User: The target is a Fusarium polyketide cyclase: MSRTLIYTLTQELDYDIEEVWSIFSKFDDVAAWSPMVVQCTTDGEGIGSVRYAVTDSGARFNEKLEILDQESHIISYSFEEPVPFPVIGLYGMQHLEAIEPGKTHLTWTAEAESIDEEVKDTVGQQTQGLVKASLAGLVELLGKRQEVVQN
The starting 65-residue minibinder is: DDDDDDDILEEFLRIMAKFMEMYGIDFDDMSPDELMEFGREFNGFFFLMQFVYDEWRKKRKKKKK

Predicted structure:
Amino acid sequence: MSRTLIYTLTQELDYDIEEVWSIFSKFDDVAAWSPMVVQCTTDGEGIGSVRYAVTDSGARFNEKLEILDQESHIISYSFEEPVPFPVIGLYGMQHLEAIEPGKTHLTWTAEAESIDEEVKDTVGQQTQGLVKASLAGLVELLGKRQEVVQN
Amino acid sequence: DDDDDDDILEEFLRIMAKFMEMYGIDFDDMSPDELMEFGREFNGFFFLMQFVYDEWRKKRKKKKK
Repeated sequence: MSRTLIYTLTQELDYDIEEVWSIFSKFDDVAAWSPMVVQCTTDGEGIGSVRYAVTDSGARFNEKLEILDQESHIISYSFEEPVPFPVIGLYGMQHLEAIEPGKTHLTWTAEAESIDEEVKDTVGQQTQGLVKASLAGLVELLGKRQEVVQN
Repeated sequence: DDDDDDDILEEFLRIMAKFMEMYGIDFDDMSPDELMEFGREFNGFFFLMQFVYDEWRKKRKKKKK
């Protein structure tokens, strides 16, 4: 099976890998950091569980957990229909690597099983905006957690 | 039917071009607050389009079998 890469982001975060991983690995807690998600519930636990995320506009993202590798710090998920893009078989992945204490390298990837070439670049730009918006929310949460610890 | 599928993809491209024109195409230059506002505004569009793309996918699956 071959999937087409839609978008990928690489970025350094000024946080320890376990701090960042504690956010991504809590599959049912995406509302805590994603700026668009106001509610998230889950059906099941572990691999094969599905998170049902609802945005403030009422849009739904239903995502099945495919990989959760605590040792390699890899999490991936597939999107169940409905999907708000003209794609078939959408997948997301985050992979973290420690650079040094307090510095983490993030790779965030989106792939599709099928996507028409004429829309691929546009879906990629759309995905870039959403990934960067979500990452801004994650960094905001990490910063707030540091403030609480220091107070 | 094929013409309808092409129309949906062309409409997606047209709408996305206007949306990106309004917010710009350089997400690397946006502040964290601007990025989060973009995400919230863009979600409103997602809600409107989910059903269009769901119907598009059903038609494609039907044509393949």
Where does it sit?

Expert: Its two helices lie against the target helix spanning Thr122 to Glu140 and the segments around target Met36, Ala59 and Phe85. All structures and binding changes here are computed predictions, unconfirmed by measurement.

User: If binder substitutions Leu35 to Asp and Tyr53 to Met were the only differences, would predicted binding stay the same?

Expert: No, it is predicted to fall sharply, so the start remains the baseline. Leu35 rests against target Lys132, and Tyr53 against target Pro84, Phe85 and Pro86. The mutant has no reliable placement, so its contacts cannot explain the loss.

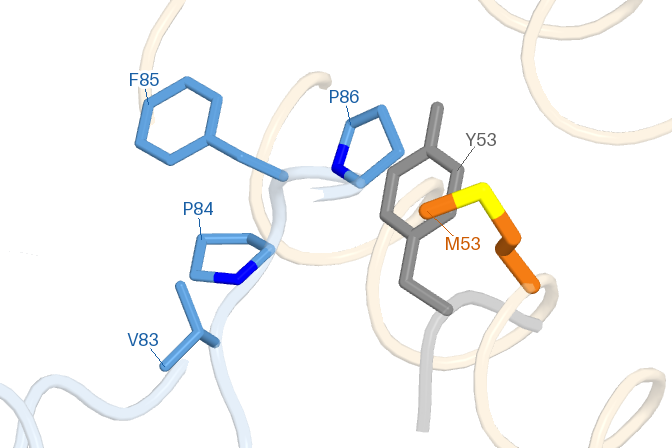
Tyr53 to Met on the earlier pose, with the old side chain gray, the new orange, and target Val83 to Pro86 blue. These views use one predicted model apiece and draw its polar contacts as dashes; the text follows the consensus of the predictions, so the two can differ.

User: Is Glu10 to Lys with Tyr53 to Leu worth synthesizing for tighter binding?

Expert: Likely so: predicted binding improves, and this becomes the baseline. Leu53 keeps tyrosine's three nonpolar partners, suggesting the ring is dispensable. Glu10 has no steady partner, whereas Lys10 grazes target Glu118, where positive charge may suit better.

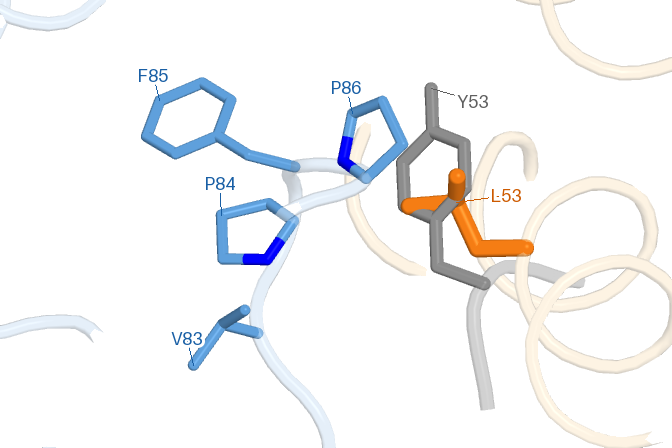
Tyr53 to Leu beside target Pro84, Phe85 and Pro86.

User: Any predicted penalty from Leu35 to Gln with Phe47 to Arg?

Expert: Yes, a large one, and the mutant cannot be placed with confidence. In the baseline, Phe47 lies across target Ser57, Gly58 and Ala59, and Leu35 meets target Lys132. Polar replacements may suit that packing poorly.

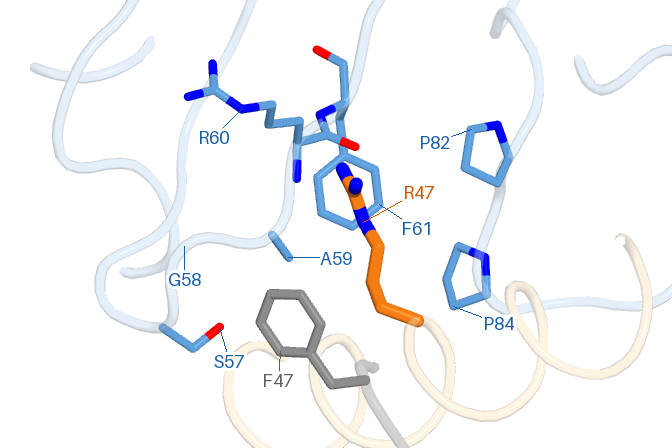
Phe47 to Arg on the earlier pose, near target Ser57 to Phe61.

User: With only Lys10 to Ile and Leu13 to Ala, would binding stay the same?

Expert: Yes, it is predicted to be about equal, so the baseline stands. Ile10 loses the light touch on target Glu118. Ala13 keeps target Thr122 but releases Glu118 and Val119. New contacts from binder Phe12 and Phe27 may compensate.

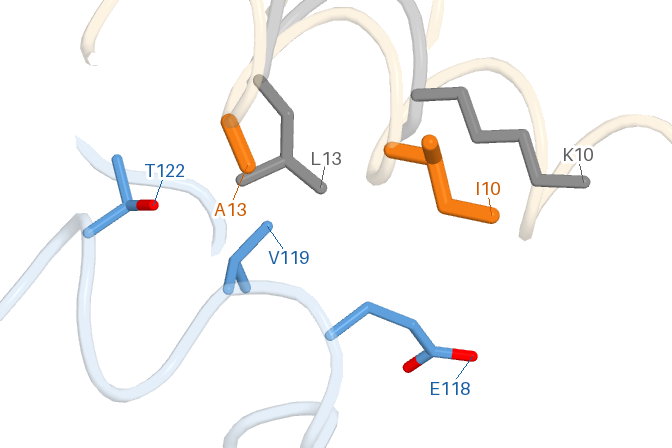
Leu13 to Ala and Lys10 to Ile near target Glu118, Val119 and Thr122.

User: Is a mutant with Leu9 to Arg, Met36 to Lys, Phe42 to Leu and Asn43 to Leu worth making?

Expert: Yes, predicted binding rises greatly, and all four enter the baseline. The binder shifts. Arg9 trades leucine's packing on target Asp116 and Val119 for a salt bridge to Glu81 and a hydrogen bond to Val83's backbone. Lys36 keeps methionine's packing on target Pro35 and Ala136 and adds a bridge to Glu140, while binder Lys10 now pairs with target Asp116 and Glu118.

Leu42 keeps target Gln126 and Leu130 but leaves Pro84 and Phe85. Leu43 gives up a hydrogen bond to target Met36's backbone and reaches target Phe61 and Leu130. Charge pairing and nonpolar burial probably both help, though no substitution is isolated.

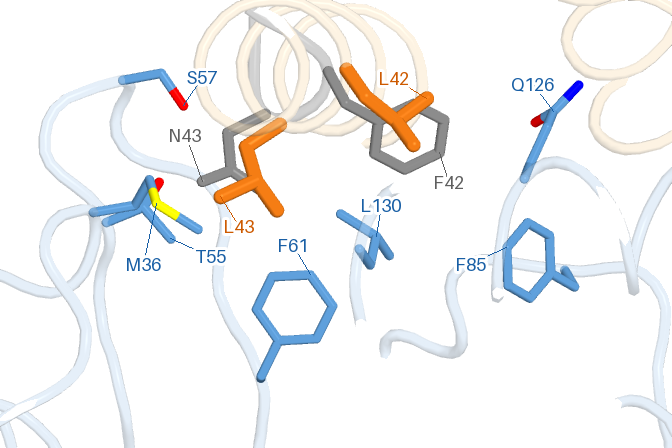
Asn43 to Leu and Phe42 to Leu among target Met36, Phe61, Gln126 and Leu130.

User: Any penalty from Met20 to Phe with Gln50 to Ser?

Expert: Yes, a heavy one is predicted. Phe20 meets target Gln125 as methionine does. Gln50 touches target Ala59 and Pro82 and hydrogen-bonds to Arg60's backbone; serine loses all three, probably because it is too short.

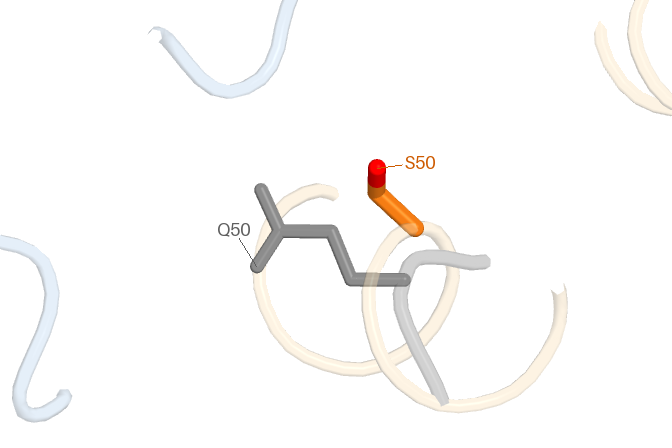
Gln50 to Ser, with the old binder overlaid on the new pose.

User: Would Met20 to Phe with Arg40 to Lys leave binding unchanged?

Expert: No, predicted binding decreases. Phe20 adds contact with target Gln126, but binder Leu13 loses its backbone hydrogen bond to that residue. Arg40's salt bridge to target Asp56 gives way to a glancing lysine contact. Either substitution could be responsible.

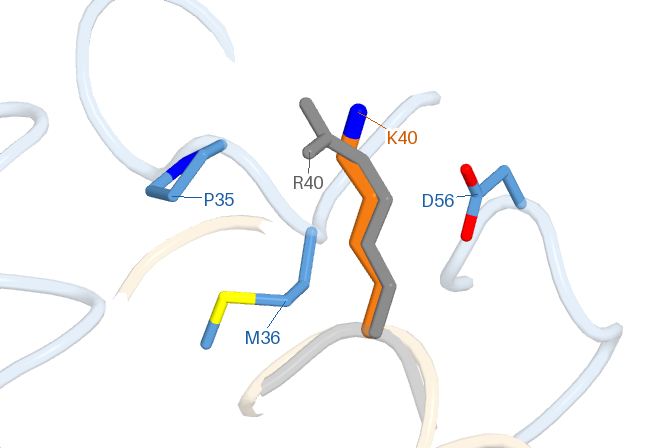
Arg40 to Lys near target Pro35, Met36 and Asp56.

User: Is Lys10 to Pro with Phe47 to Leu worth synthesizing?

Expert: No, it is expected to bind far worse. Pro10 loses lysine's bridges to target Asp116 and Glu118 and, lacking a backbone amide hydrogen, may disturb the helix. Leu47 keeps target Gly58 and Ala59 but loses Ser57, and the binder shifts.

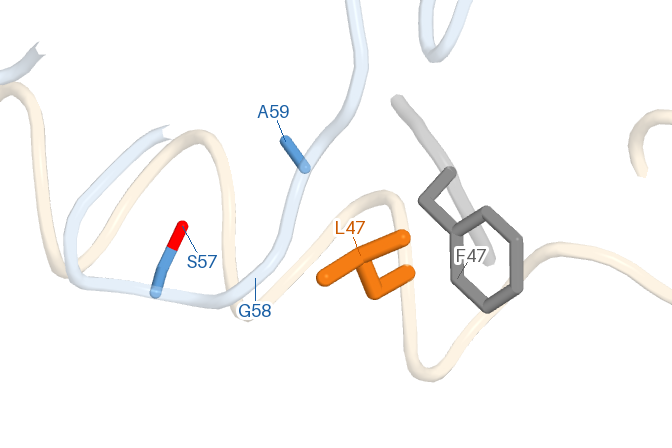
Phe47 to Leu by target Ser57 to Ala59, with the old binder overlaid on the new pose.

User: Any cost to Phe46 to Ile with Phe47 to Val?

Expert: Yes, modelled binding weakens. Ile46 retains target Pro84 and Phe85 but loses Phe61 and Leu130, while Val47 keeps only target Ala59. These smaller, beta-branched side chains probably fill the surface less well and are less comfortable in a helix.

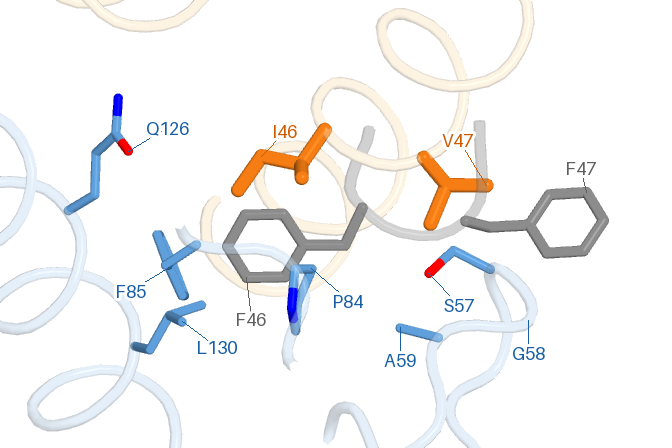
Phe46 to Ile and Phe47 to Val near target Ala59, Pro84, Phe85 and Leu130.

User: Would binding hold steady with Leu13 to Gln, Ala17 to His, Lys36 to Trp and Gly44 to Asn?

Expert: No, a steep drop is predicted. Gln13 hydrogen-bonds to target Pro84 and Gln126, and His17 to target Thr122, but leucine's packing on target Phe85 and Val123 disappears. Trp36 forfeits the bridge to target Glu140, and Asn44, like glycine, only skims target Ser57. The new hydrogen bonds apparently cannot repay the lost packing and charge pairing.

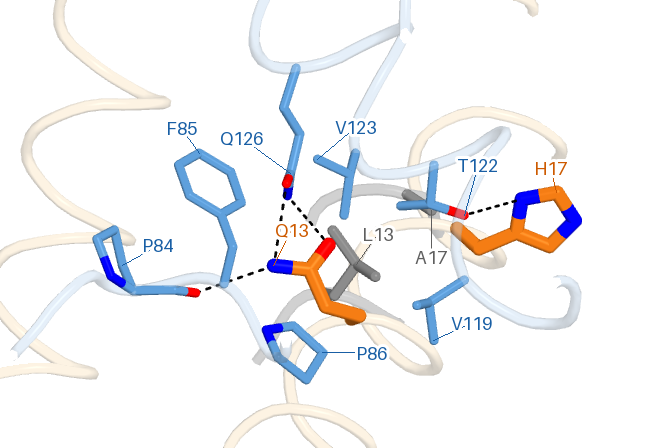
Leu13 to Gln and Ala17 to His near target Pro84, Thr122 and Gln126.

User: Is Leu35 to Met with Arg40 to Leu worth making?

Expert: No, predicted binding is much worse, with no dependable pose. Leucine cannot reproduce Arg40's bridge to target Asp56, and flexible methionine may sit less well against target Lys132, but both are inferences.

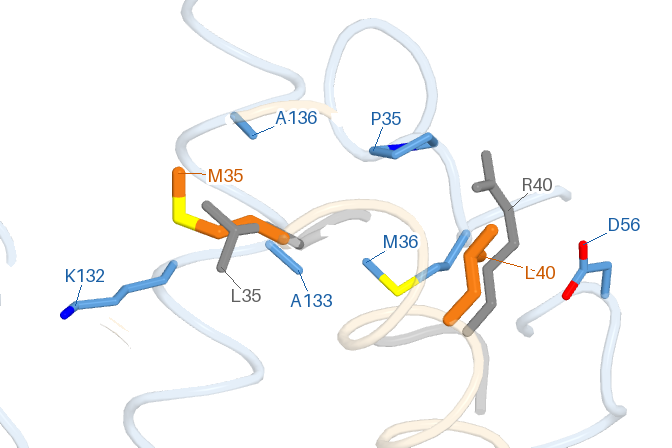
Arg40 to Leu and Leu35 to Met near target Asp56 and Lys132.

User: Any penalty from Met20 to Trp with Lys59 to Glu?

Expert: Yes, a large predicted one. Trp20 keeps target Gln125 and adds Gln126, while binder position 59 has no steady partner either way. The contacts do not explain this loss.

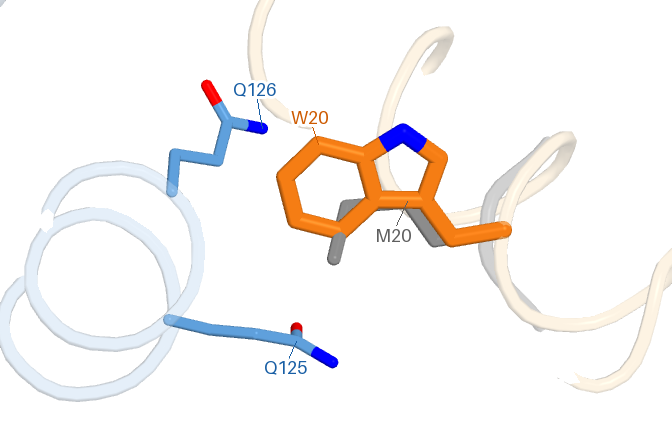
Met20 to Trp beside target Gln125 and Gln126.

User: If only Phe27 to Lys and Leu35 to Tyr differed, would binding stay the same?

Expert: No, computed binding falls sharply, leaving the placement uncertain. Phe27, in the binder's loop, lies against target Gln128, Gly129 and Lys132. Lysine there might repel Lys132, and Tyr35 might crowd it.

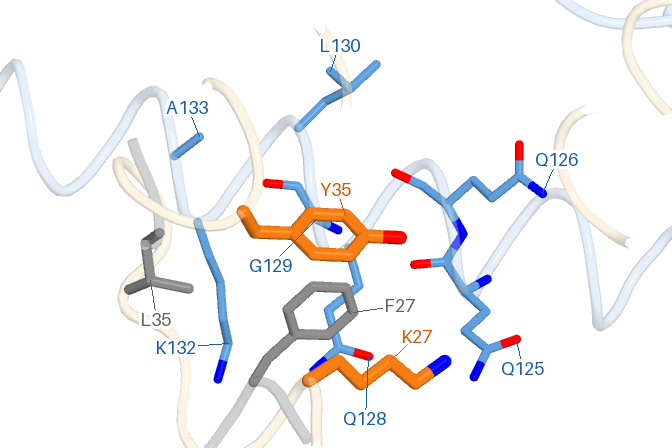
Phe27 to Lys and Leu35 to Tyr on the earlier pose, near target Gln128, Gly129 and Lys132.

User: Is Asp7 to Ile with Arg40 to Lys worth synthesizing?

Expert: Likely so: it is predicted to bind better and becomes the baseline. Lys40 rests against target Pro35, Met36 and Asp56 without arginine's salt bridge. Binder position 7 has no steady contact before or after, though removing its charge may ease the approach to target Asp116 and Glu118, where binder Lys10 gains packing. Lys40 also appears in a losing mutant, so it cannot simply take the credit.

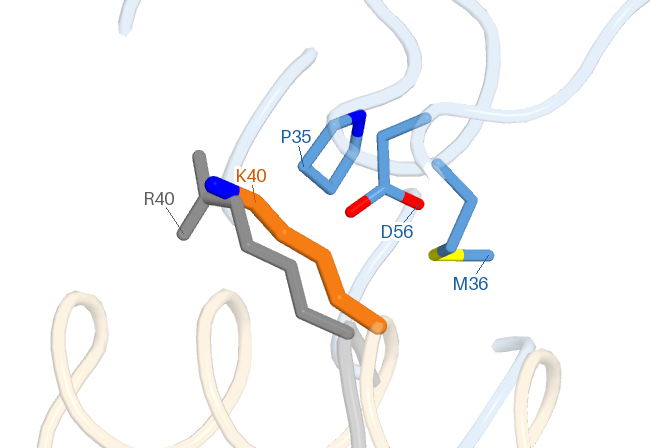
Arg40 to Lys beside target Pro35, Met36 and Asp56.

User: Any penalty from Arg9 to Ile, Pro32 to Ile, Leu42 to Lys and Phe47 to Ala?

Expert: Yes, a severe one is predicted, with no trustworthy pose. Arg9 touches target Pro86, and Pro32 only grazes target Ala136. Likelier causes are the charge introduced where Leu42 meets target Leu130, and removal of the ring covering target Thr55, Ala59, Phe61 and Pro84.

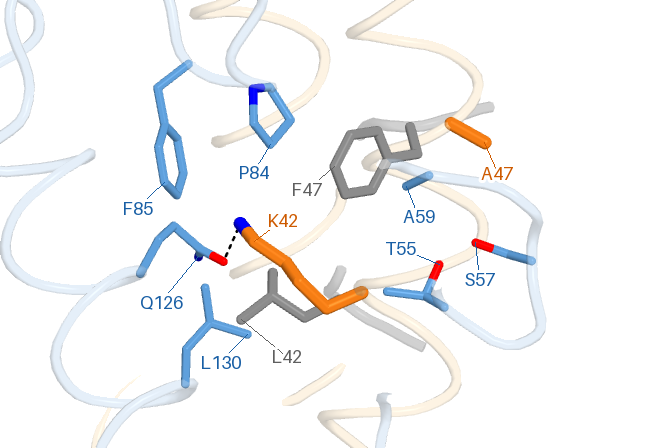
Phe47 to Ala and Leu42 to Lys near target Thr55, Ala59, Pro84 and Leu130.

User: Would Gly44 to Ala with Gln50 to Ser leave binding the same?

Expert: No, predicted binding declines. Before and after, position 44 only brushes target Ser57, and position 50 target Val83 and Pro84. Binder Phe47 loses target Thr55, but otherwise the contacts explain little.

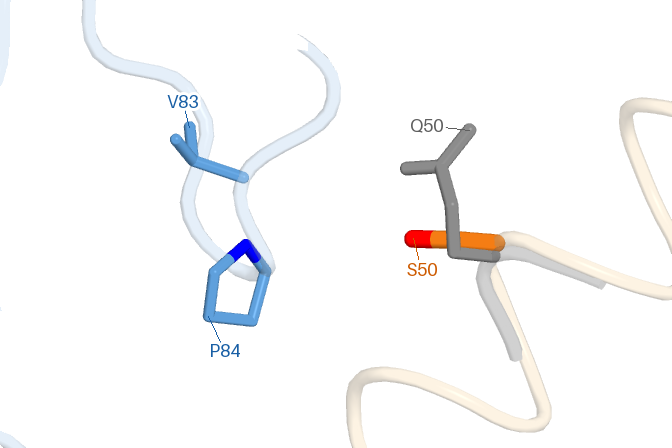
Gln50 to Ser near target Val83 and Pro84.

User: Which design is best overall?

Expert: The one carrying Ile7, Arg9, Lys10, Lys36, Lys40, Leu42, Leu43 and Leu53. It has a confidently modelled interface and is predicted to bind far better than the start: DDDDDDIIRKEFLRIMAKFMEMYGIDFDDMSPDELKEFGKELLGFFFLMQFVLDEWRKKRKKKKK

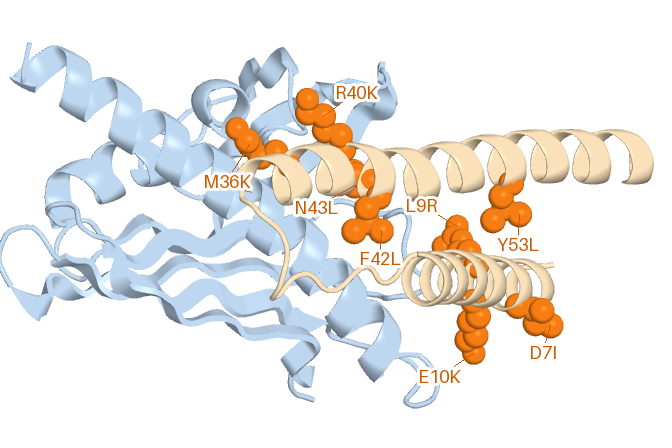
The final complex, with the target pale blue, the binder pale orange and the substituted side chains as orange spheres.

User: What does this target want from a binder?

Expert: The predictions favor a nonpolar core: leucines at binder positions 42 and 43 against target Leu130, and phenylalanines at 46 and 47 around target Pro84. Binder Leu13 covers target Phe85 and Val123, although alanine is tolerated before the pose shifts, and binder Phe27 and Leu35 line the target helix. At the edges they favor positive charge, with Lys10 facing target Asp116 and Glu118, Lys36 facing target Glu140, and lysine or arginine at 40 near target Asp56.

They disfavor shrinking Phe46 or Phe47, making the core polar, replacing Leu35, and placing aromatics at 20, proline at 10 or serine at 50. Every mutant combines substitutions, so each single-position preference remains an inference.